Side-chain substitutions in a nanobody modeled against a plasmid maintenance system killer protein

The target is a bacterial plasmid maintenance system killer protein, with the sequence: MIKNFKDKETERLFKTGISKKLPSHIIKTAIRKLDMLDAAYEIKDLEIPPGNRLERLKGNLKEYYSIRINDQYRIIFKFEQGNAYDVQIIDYHK

The starting binder is a nanobody, numbered sequentially along its chain: QVQLVESGGGLVQAGDSLRVSCAGSGFPGTPLAVGWFRQAPGKEREFVASIIGEDITKYADSVRGRFTISRDNAESMMYLQMNSLKPEDTAVYYCAATKHRKFGLREEEEFDYWGQGTQVTVSS

Co-folded model of the target and the binder:
Amino acid sequence: MIKNFKDKETERLFKTGISKKLPSHIIKTAIRKLDMLDAAYEIKDLEIPPGNRLERLKGNLKEYYSIRINDQYRIIFKFEQGNAYDVQIIDYHK
Amino acid sequence: QVQLVESGGGLVQAGDSLRVSCAGSGFPGTPLAVGWFRQAPGKEREFVASIIGEDITKYADSVRGRFTISRDNAESMMYLQMNSLKPEDTAVYYCAATKHRKFGLREEEEFDYWGQGTQVTVSS
């Protein structure tokens, strides 16, 4: 389950369903992905659906996992013993 | 007027399965989330399961792998399939619903509407 957030905007979105800073077209998907993260008991639960594109990040973020919202946005988080930490939505341009 | 009515409780033996149902009426639309809570004699009401939308499910650790929550939004029905029942599952089971976004959806304060409960008794 989600224990904390890295930023206030991601926290507000999860708790209220409202964000003024994130693009309106991703809000419904972002909420659904955050709910999947909160419902996960182990990291492997997030491999389904495959569109999550669960991956471990590299470099300075090597302790983090990510799941996909769309081609531009991801949710990144740490995951330990059934809990998610430092949850944030990031703009992940490629 | 919003109403939730549970049914399907009863007396069963340990190891048996039982399905309880919850019928909803009077909602001005589809609830955001629905859930099951239970209260054993002399204990506080505790979370059992919730479902967000149609497919995101959450369970208490004590029931995970044995219980399955589901909902049929077209019929305004919610179900809890309880397998491998244990005497410690003996409780009054309550269905609950909310239209509002709340964090986690595992706490009774996060649900706005409640049924009257159905008794489930599991004998050894």

All structures here are computed, and every effect on binding is a prediction drawn from them rather than a measurement.

Under K102->R, in the binder's CDR3, predicted affinity for the target holds steady. The lysine only grazes target K15, and the arginine grazes K15 and F14. Exchanging one long, positive side chain for another seems to matter little with so light a contact, and the starting sequence remains the working design.

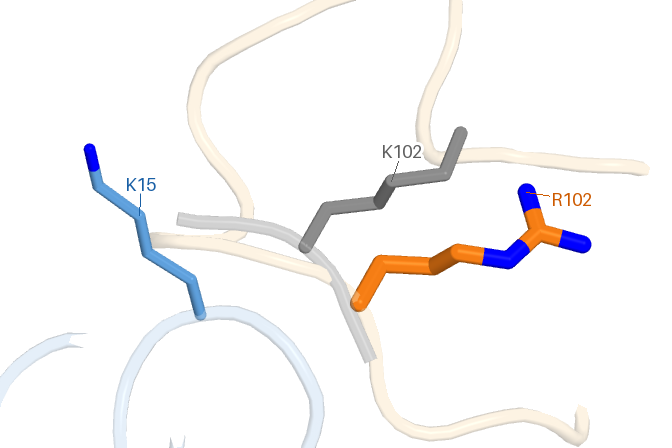
K102->R is shown beside target K15, with the old side chain in gray, the new one in orange and the target in blue. Only one of the repeated predictions is pictured each time, with dashes for its possible hydrogen bonds; some don't hold up in repeat predictions, and the text doesn't count them.

For Y59->F, in CDR2, the model expects binding to stay about the same. Binder Y59 makes a backbone hydrogen bond to target Y41, and phenylalanine preserves it. The tyrosine hydroxyl therefore appears dispensable, though removing it brings no advantage, and Y59 stays.

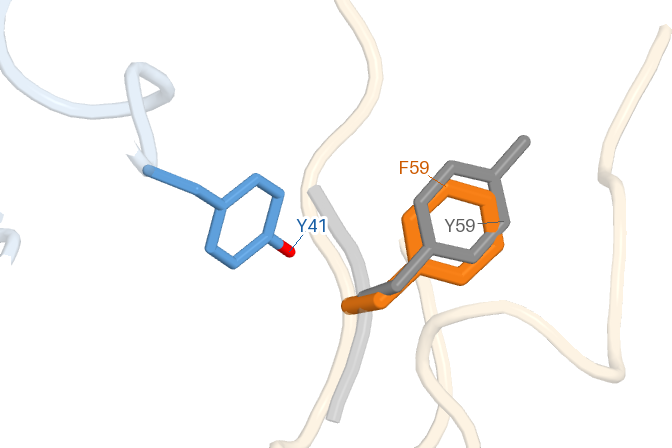
Y59->F is shown with target Y41.

The Y59->K variant's affinity probably stays level with that of the working design. Lysine loses the bond to target Y41 and finds no lasting contact of its own, while binder F103 gains a hydrogen bond between its backbone and that of target K15. The changes may offset each other, or the bond to Y41 may contribute little. The substitution is not retained.

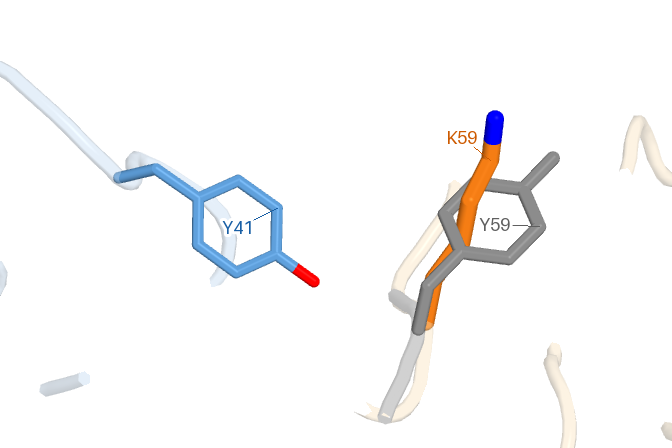
Y59->K is shown with target Y41.

With I52->L in CDR2 and R101->G in CDR3 together, the complex is predicted to weaken sharply. In the working design, binder I52 rests against target D35. Binder R101 forms a salt bridge with the same aspartate, hydrogen-bonds to the backbone of target F14, and lies against F14 and I31. The variant cannot be placed reliably on the target. Losing the arginine is a plausible cause, but the leucine's effect cannot be separated from it, and both substitutions are discarded.

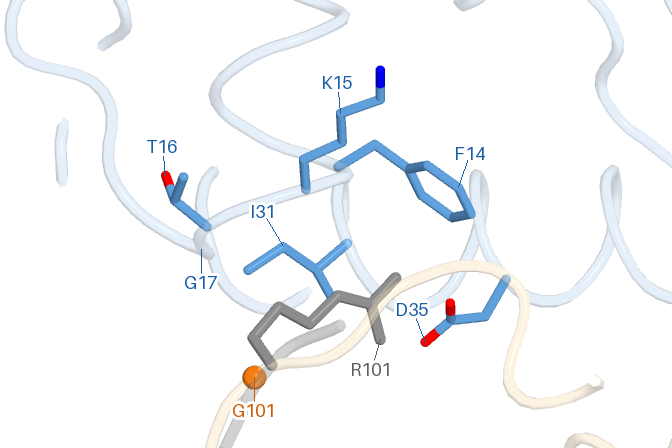
R101->G is shown with the variant laid onto the earlier design's pose, near target F14, I31 and D35.

Compared with the working design, the variant carrying G29->S in CDR1 and F111->Y in CDR3 is predicted to bind better. Neither position holds a persistent contact with the target before or after, so the contacts do not explain the gain. Serine restricts a backbone more than glycine does and tyrosine adds a hydroxyl, so an indirect effect on the loops is conceivable, though neither can be credited alone. Both enter the working design.

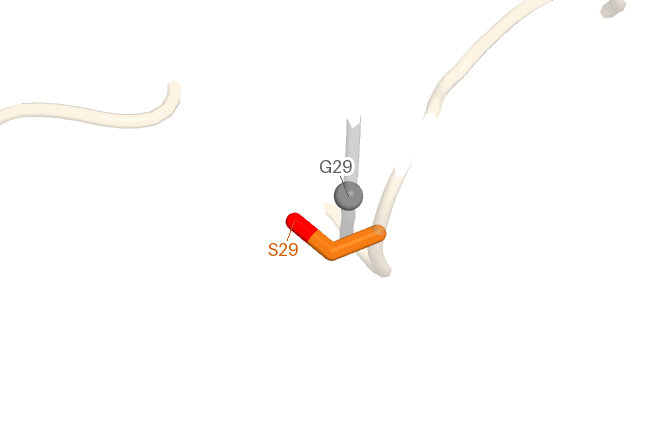
G29->S is shown with no target residue close enough to be drawn.

The I56->S variant, altered in CDR2, is modeled as a much weaker binder than the working design. The isoleucine lies against R32, D35 and M36 on a target helix, and with serine the model finds no dependable binding position. A small polar side chain probably cannot cover the methionine and the nonpolar parts of its charged neighbors as isoleucine does. I56 is kept.

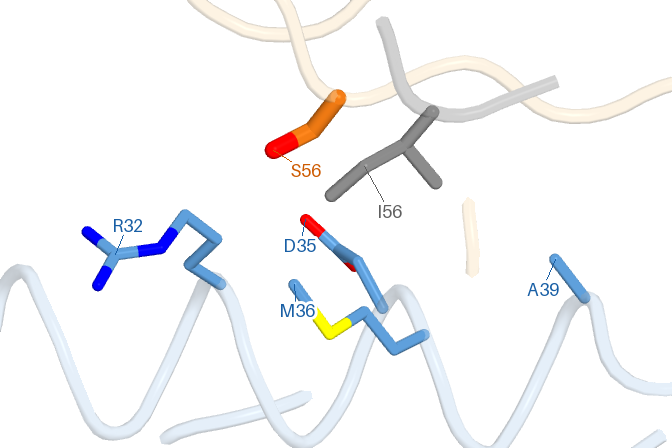
I56->S is shown with target R32, D35, M36 and A39.

Under R101->V, predicted affinity drops steeply, and the binder's placement becomes uncertain. Valine is short and uncharged, so it can supply neither the salt bridge to target D35 nor a side-chain hydrogen bond to the F14 backbone. Because this substitution is made alone, it indicates that replacing the arginine can be enough to unsettle the complex. R101 stays.

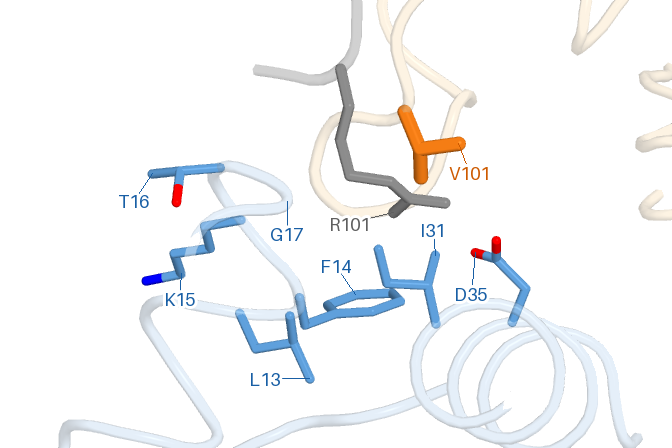
R101->V is shown among target residues including F14, I31 and D35.

For R106->I, in CDR3, the model expects binding to fall. The arginine leans on target M1 and engages target D38 through a salt bridge and a hydrogen bond to its backbone. Isoleucine keeps only the contact with M1. The losses extend to CDR2, where binder I52 parts from target D35, I56 parts from target R32, and K58 loses a salt bridge to D35. The arginine's hold on D38 may thus help seat the neighboring loop, and the variant is set aside.

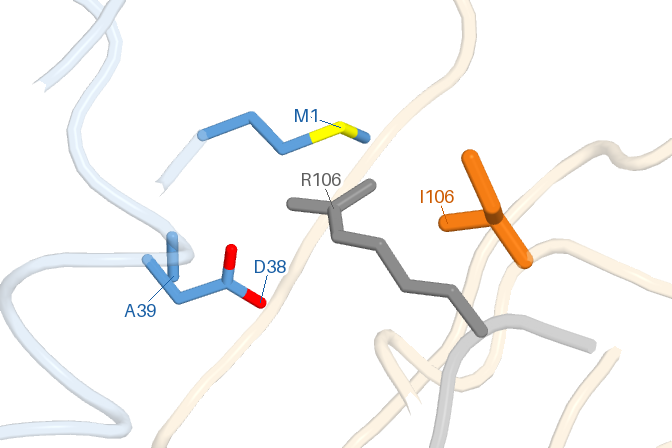
R106->I is shown with target M1, D38 and A39.

The R106->G variant's affinity probably sinks far below that of the working design, and no trustworthy pose emerges. Glycine gives up the arginine's bonds to target D38 and also lacks the bulk with which isoleucine still reaches target M1. That further loss, perhaps with added flexibility in CDR3, could explain why it fares worse than isoleucine. It is not carried forward.

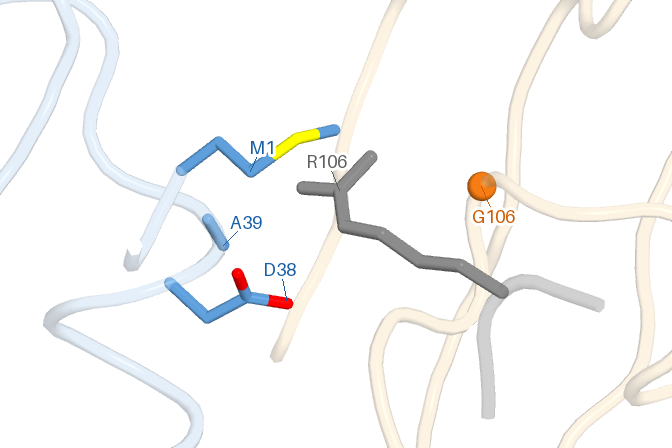
R106->G is shown with target M1, D38 and A39.

Owing to R101->F, the modeled complex weakens greatly, to the point that its arrangement is in doubt. An aromatic ring might seem suited to target F14 and I31, but it cannot reproduce the arginine's bonds to D35 and the F14 backbone. Nonpolar bulk appears insufficient at this site, and the working design is unchanged.

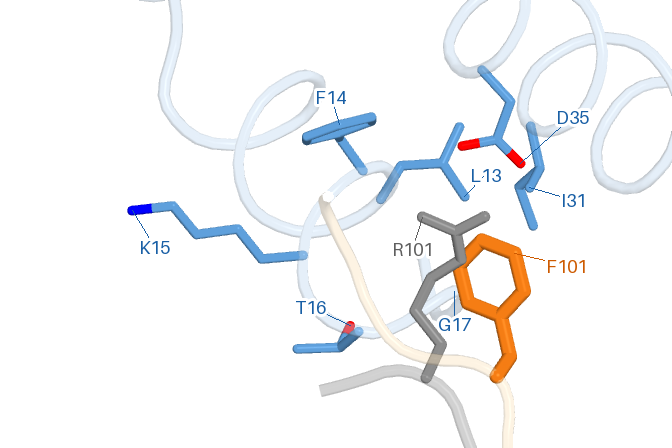
R101->F is shown with the variant laid onto the earlier design's pose, near target F14, I31 and D35.

Set against the working design, R101->Y is predicted to bind worse. Tyrosine sits against target I31 and hydrogen-bonds to D35, but the salt bridge and the contacts with F14 are gone. The penalty is smaller than for valine or phenylalanine. Since tyrosine differs from phenylalanine only by its hydroxyl, a polar bond to D35 probably recovers part of the arginine's contribution. Arginine is still preferred and is retained.

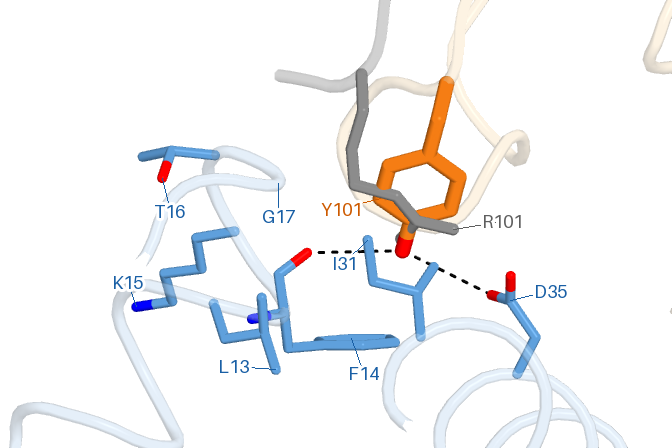
R101->Y is shown among target residues including F14, I31 and D35.

The variant combining K58->D in CDR2 with R106->K is computed to be far weaker than the working design, with no reliable pose. Binder K58 forms salt bridges with target D35 and D38 and lies against D38 and A39, so an aspartate here would likely be repelled. Lysine at 106 keeps the positive charge but lacks the broad guanidinium group with which arginine can bind both the side chain and the backbone of D38. Either change could contribute, and neither is adopted.

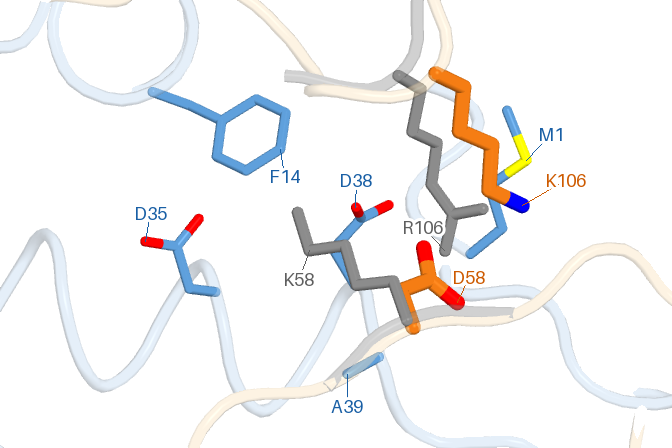
K58->D and R106->K are shown with the variant laid onto the earlier design's pose, near target M1, D35, D38 and A39.

Under K58->Y, predicted affinity falls a long way, and the model again cannot settle on a bound arrangement. Tyrosine introduces no negative charge, yet it cannot form the lysine's salt bridges to target D35 and D38. The site therefore seems to call for a positive side chain, although a poor fit of the ring may add to the loss. K58 remains.

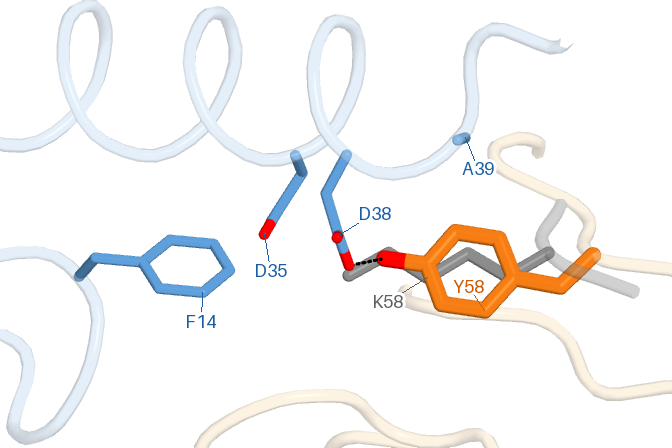
K58->Y is shown with target F14, D35, D38 and A39.

For R106->L, the model expects binding to decline. Like isoleucine, leucine stays against target M1 but loses the arginine's bonds to D38, and binder K58 again loses its salt bridge to target D35. The agreement between these differently branched residues suggests that the missing polar group matters more than the shape of the replacement. R106 is kept.

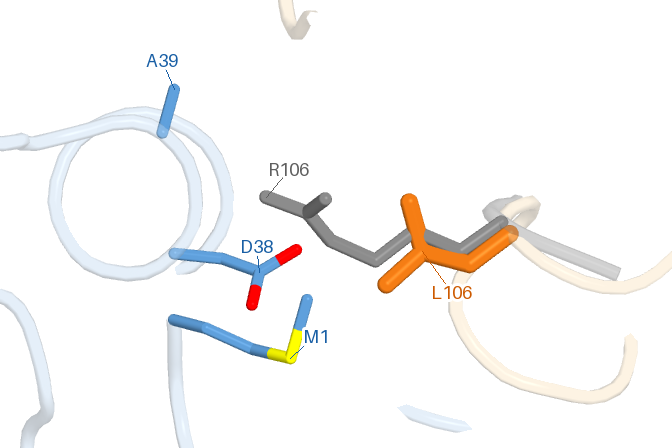
R106->L is shown with target M1, D38 and A39.

The T57->K variant's affinity probably rises above that of the working design. This CDR2 position only brushes target A39, whether it holds threonine or lysine, so direct contacts do not account for the improvement. Extra positive charge next to binder K58 might favor the approach to the target's aspartates, but no new salt bridge appears. K57 joins the working design.

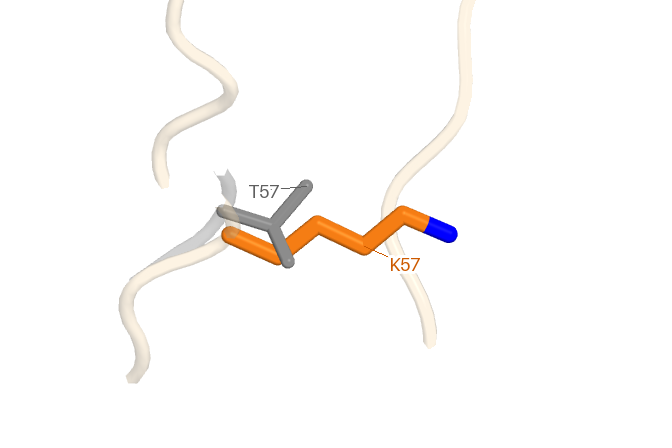
T57->K is shown with no target residue close enough to be drawn.

Owing to F103->G, in CDR3, the complex is predicted to strengthen. The phenylalanine lies against target F14 and K15, whereas the glycine hydrogen-bonds to K15, backbone to backbone. Binder R101 also gains contact with target T16, while binder I56 loses contact with target M36. Removing the ring may let the loop settle closer to the target's main chain, although the same hydrogen bond arises with F103 present in the Y59->K variant, so it may not be the whole explanation. G103 is carried forward.

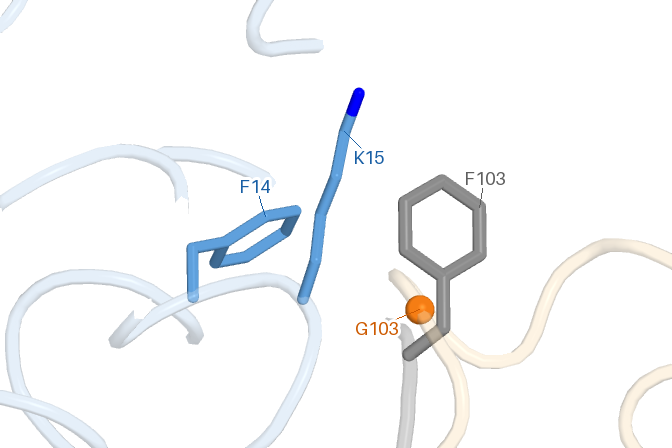
F103->G is shown with target F14 and K15.

Relative to the working design, D55->Q in CDR2 leaves predicted binding about equal. The aspartate forms a salt bridge with target R32, and the neutral glutamine holds no stable contact. The bridge apparently adds little, perhaps because solvent competes for the charged groups. With nothing gained, D55 stays.

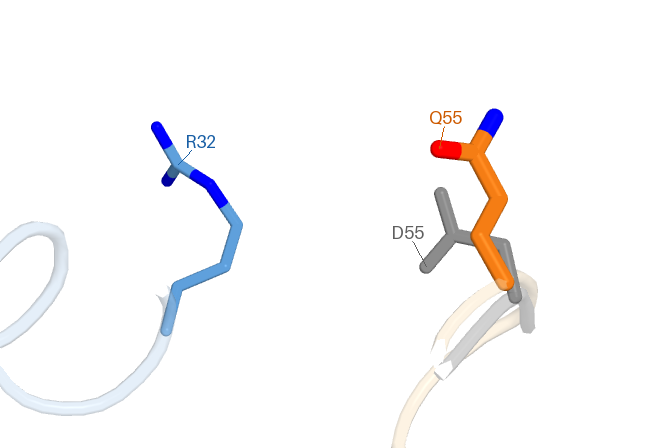
D55->Q is shown with target R32.

The best design overall carries G29->S, T57->K, F103->G and F111->Y. It is predicted to bind far better than the starting nanobody, and its interface is modeled with confidence. Its sequence is: QVQLVESGGGLVQAGDSLRVSCAGSGFPSTPLAVGWFRQAPGKEREFVASIIGEDIKKYADSVRGRFTISRDNAESMMYLQMNSLKPEDTAVYYCAATKHRKGGLREEEEYDYWGQGTQVTVSS

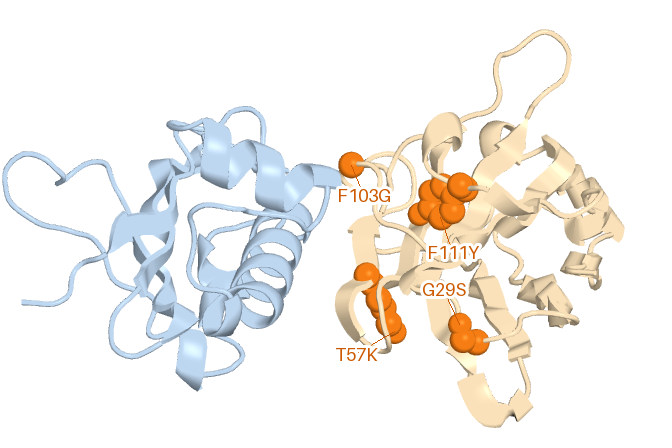
The final complex is shown with the target in pale blue, the binder in pale orange and the side chains that differ from the start as orange spheres.

The predictions favor a binder that meets target D35 and D38 with long, positive side chains. Arginine at binder position 101 pairs with D35 and reaches the F14 backbone, lysine at 58 spans D35 and D38, and arginine at 106 binds D38 while resting on M1. Beside them, position 56 favors a nonpolar side chain such as isoleucine against the helix bearing R32 and D35. Binder I52 and the framework residue R64 also touch the target, at D35 and Y41 respectively, but neither is tested alone.

Around this core, the predictions favor glycine over phenylalanine at binder position 103, where the backbone meets target K15, as well as lysine at 57 and the pairing of S29 with Y111, whose benefits the contacts leave unexplained. Positions 55, 59 and 102 tolerate the substitutions tried. The changes to avoid are a small polar residue at 56 and the loss of positive charge at 58, 101 or 106, where nonpolar or aromatic bulk is not predicted to make up for the missing salt bridges.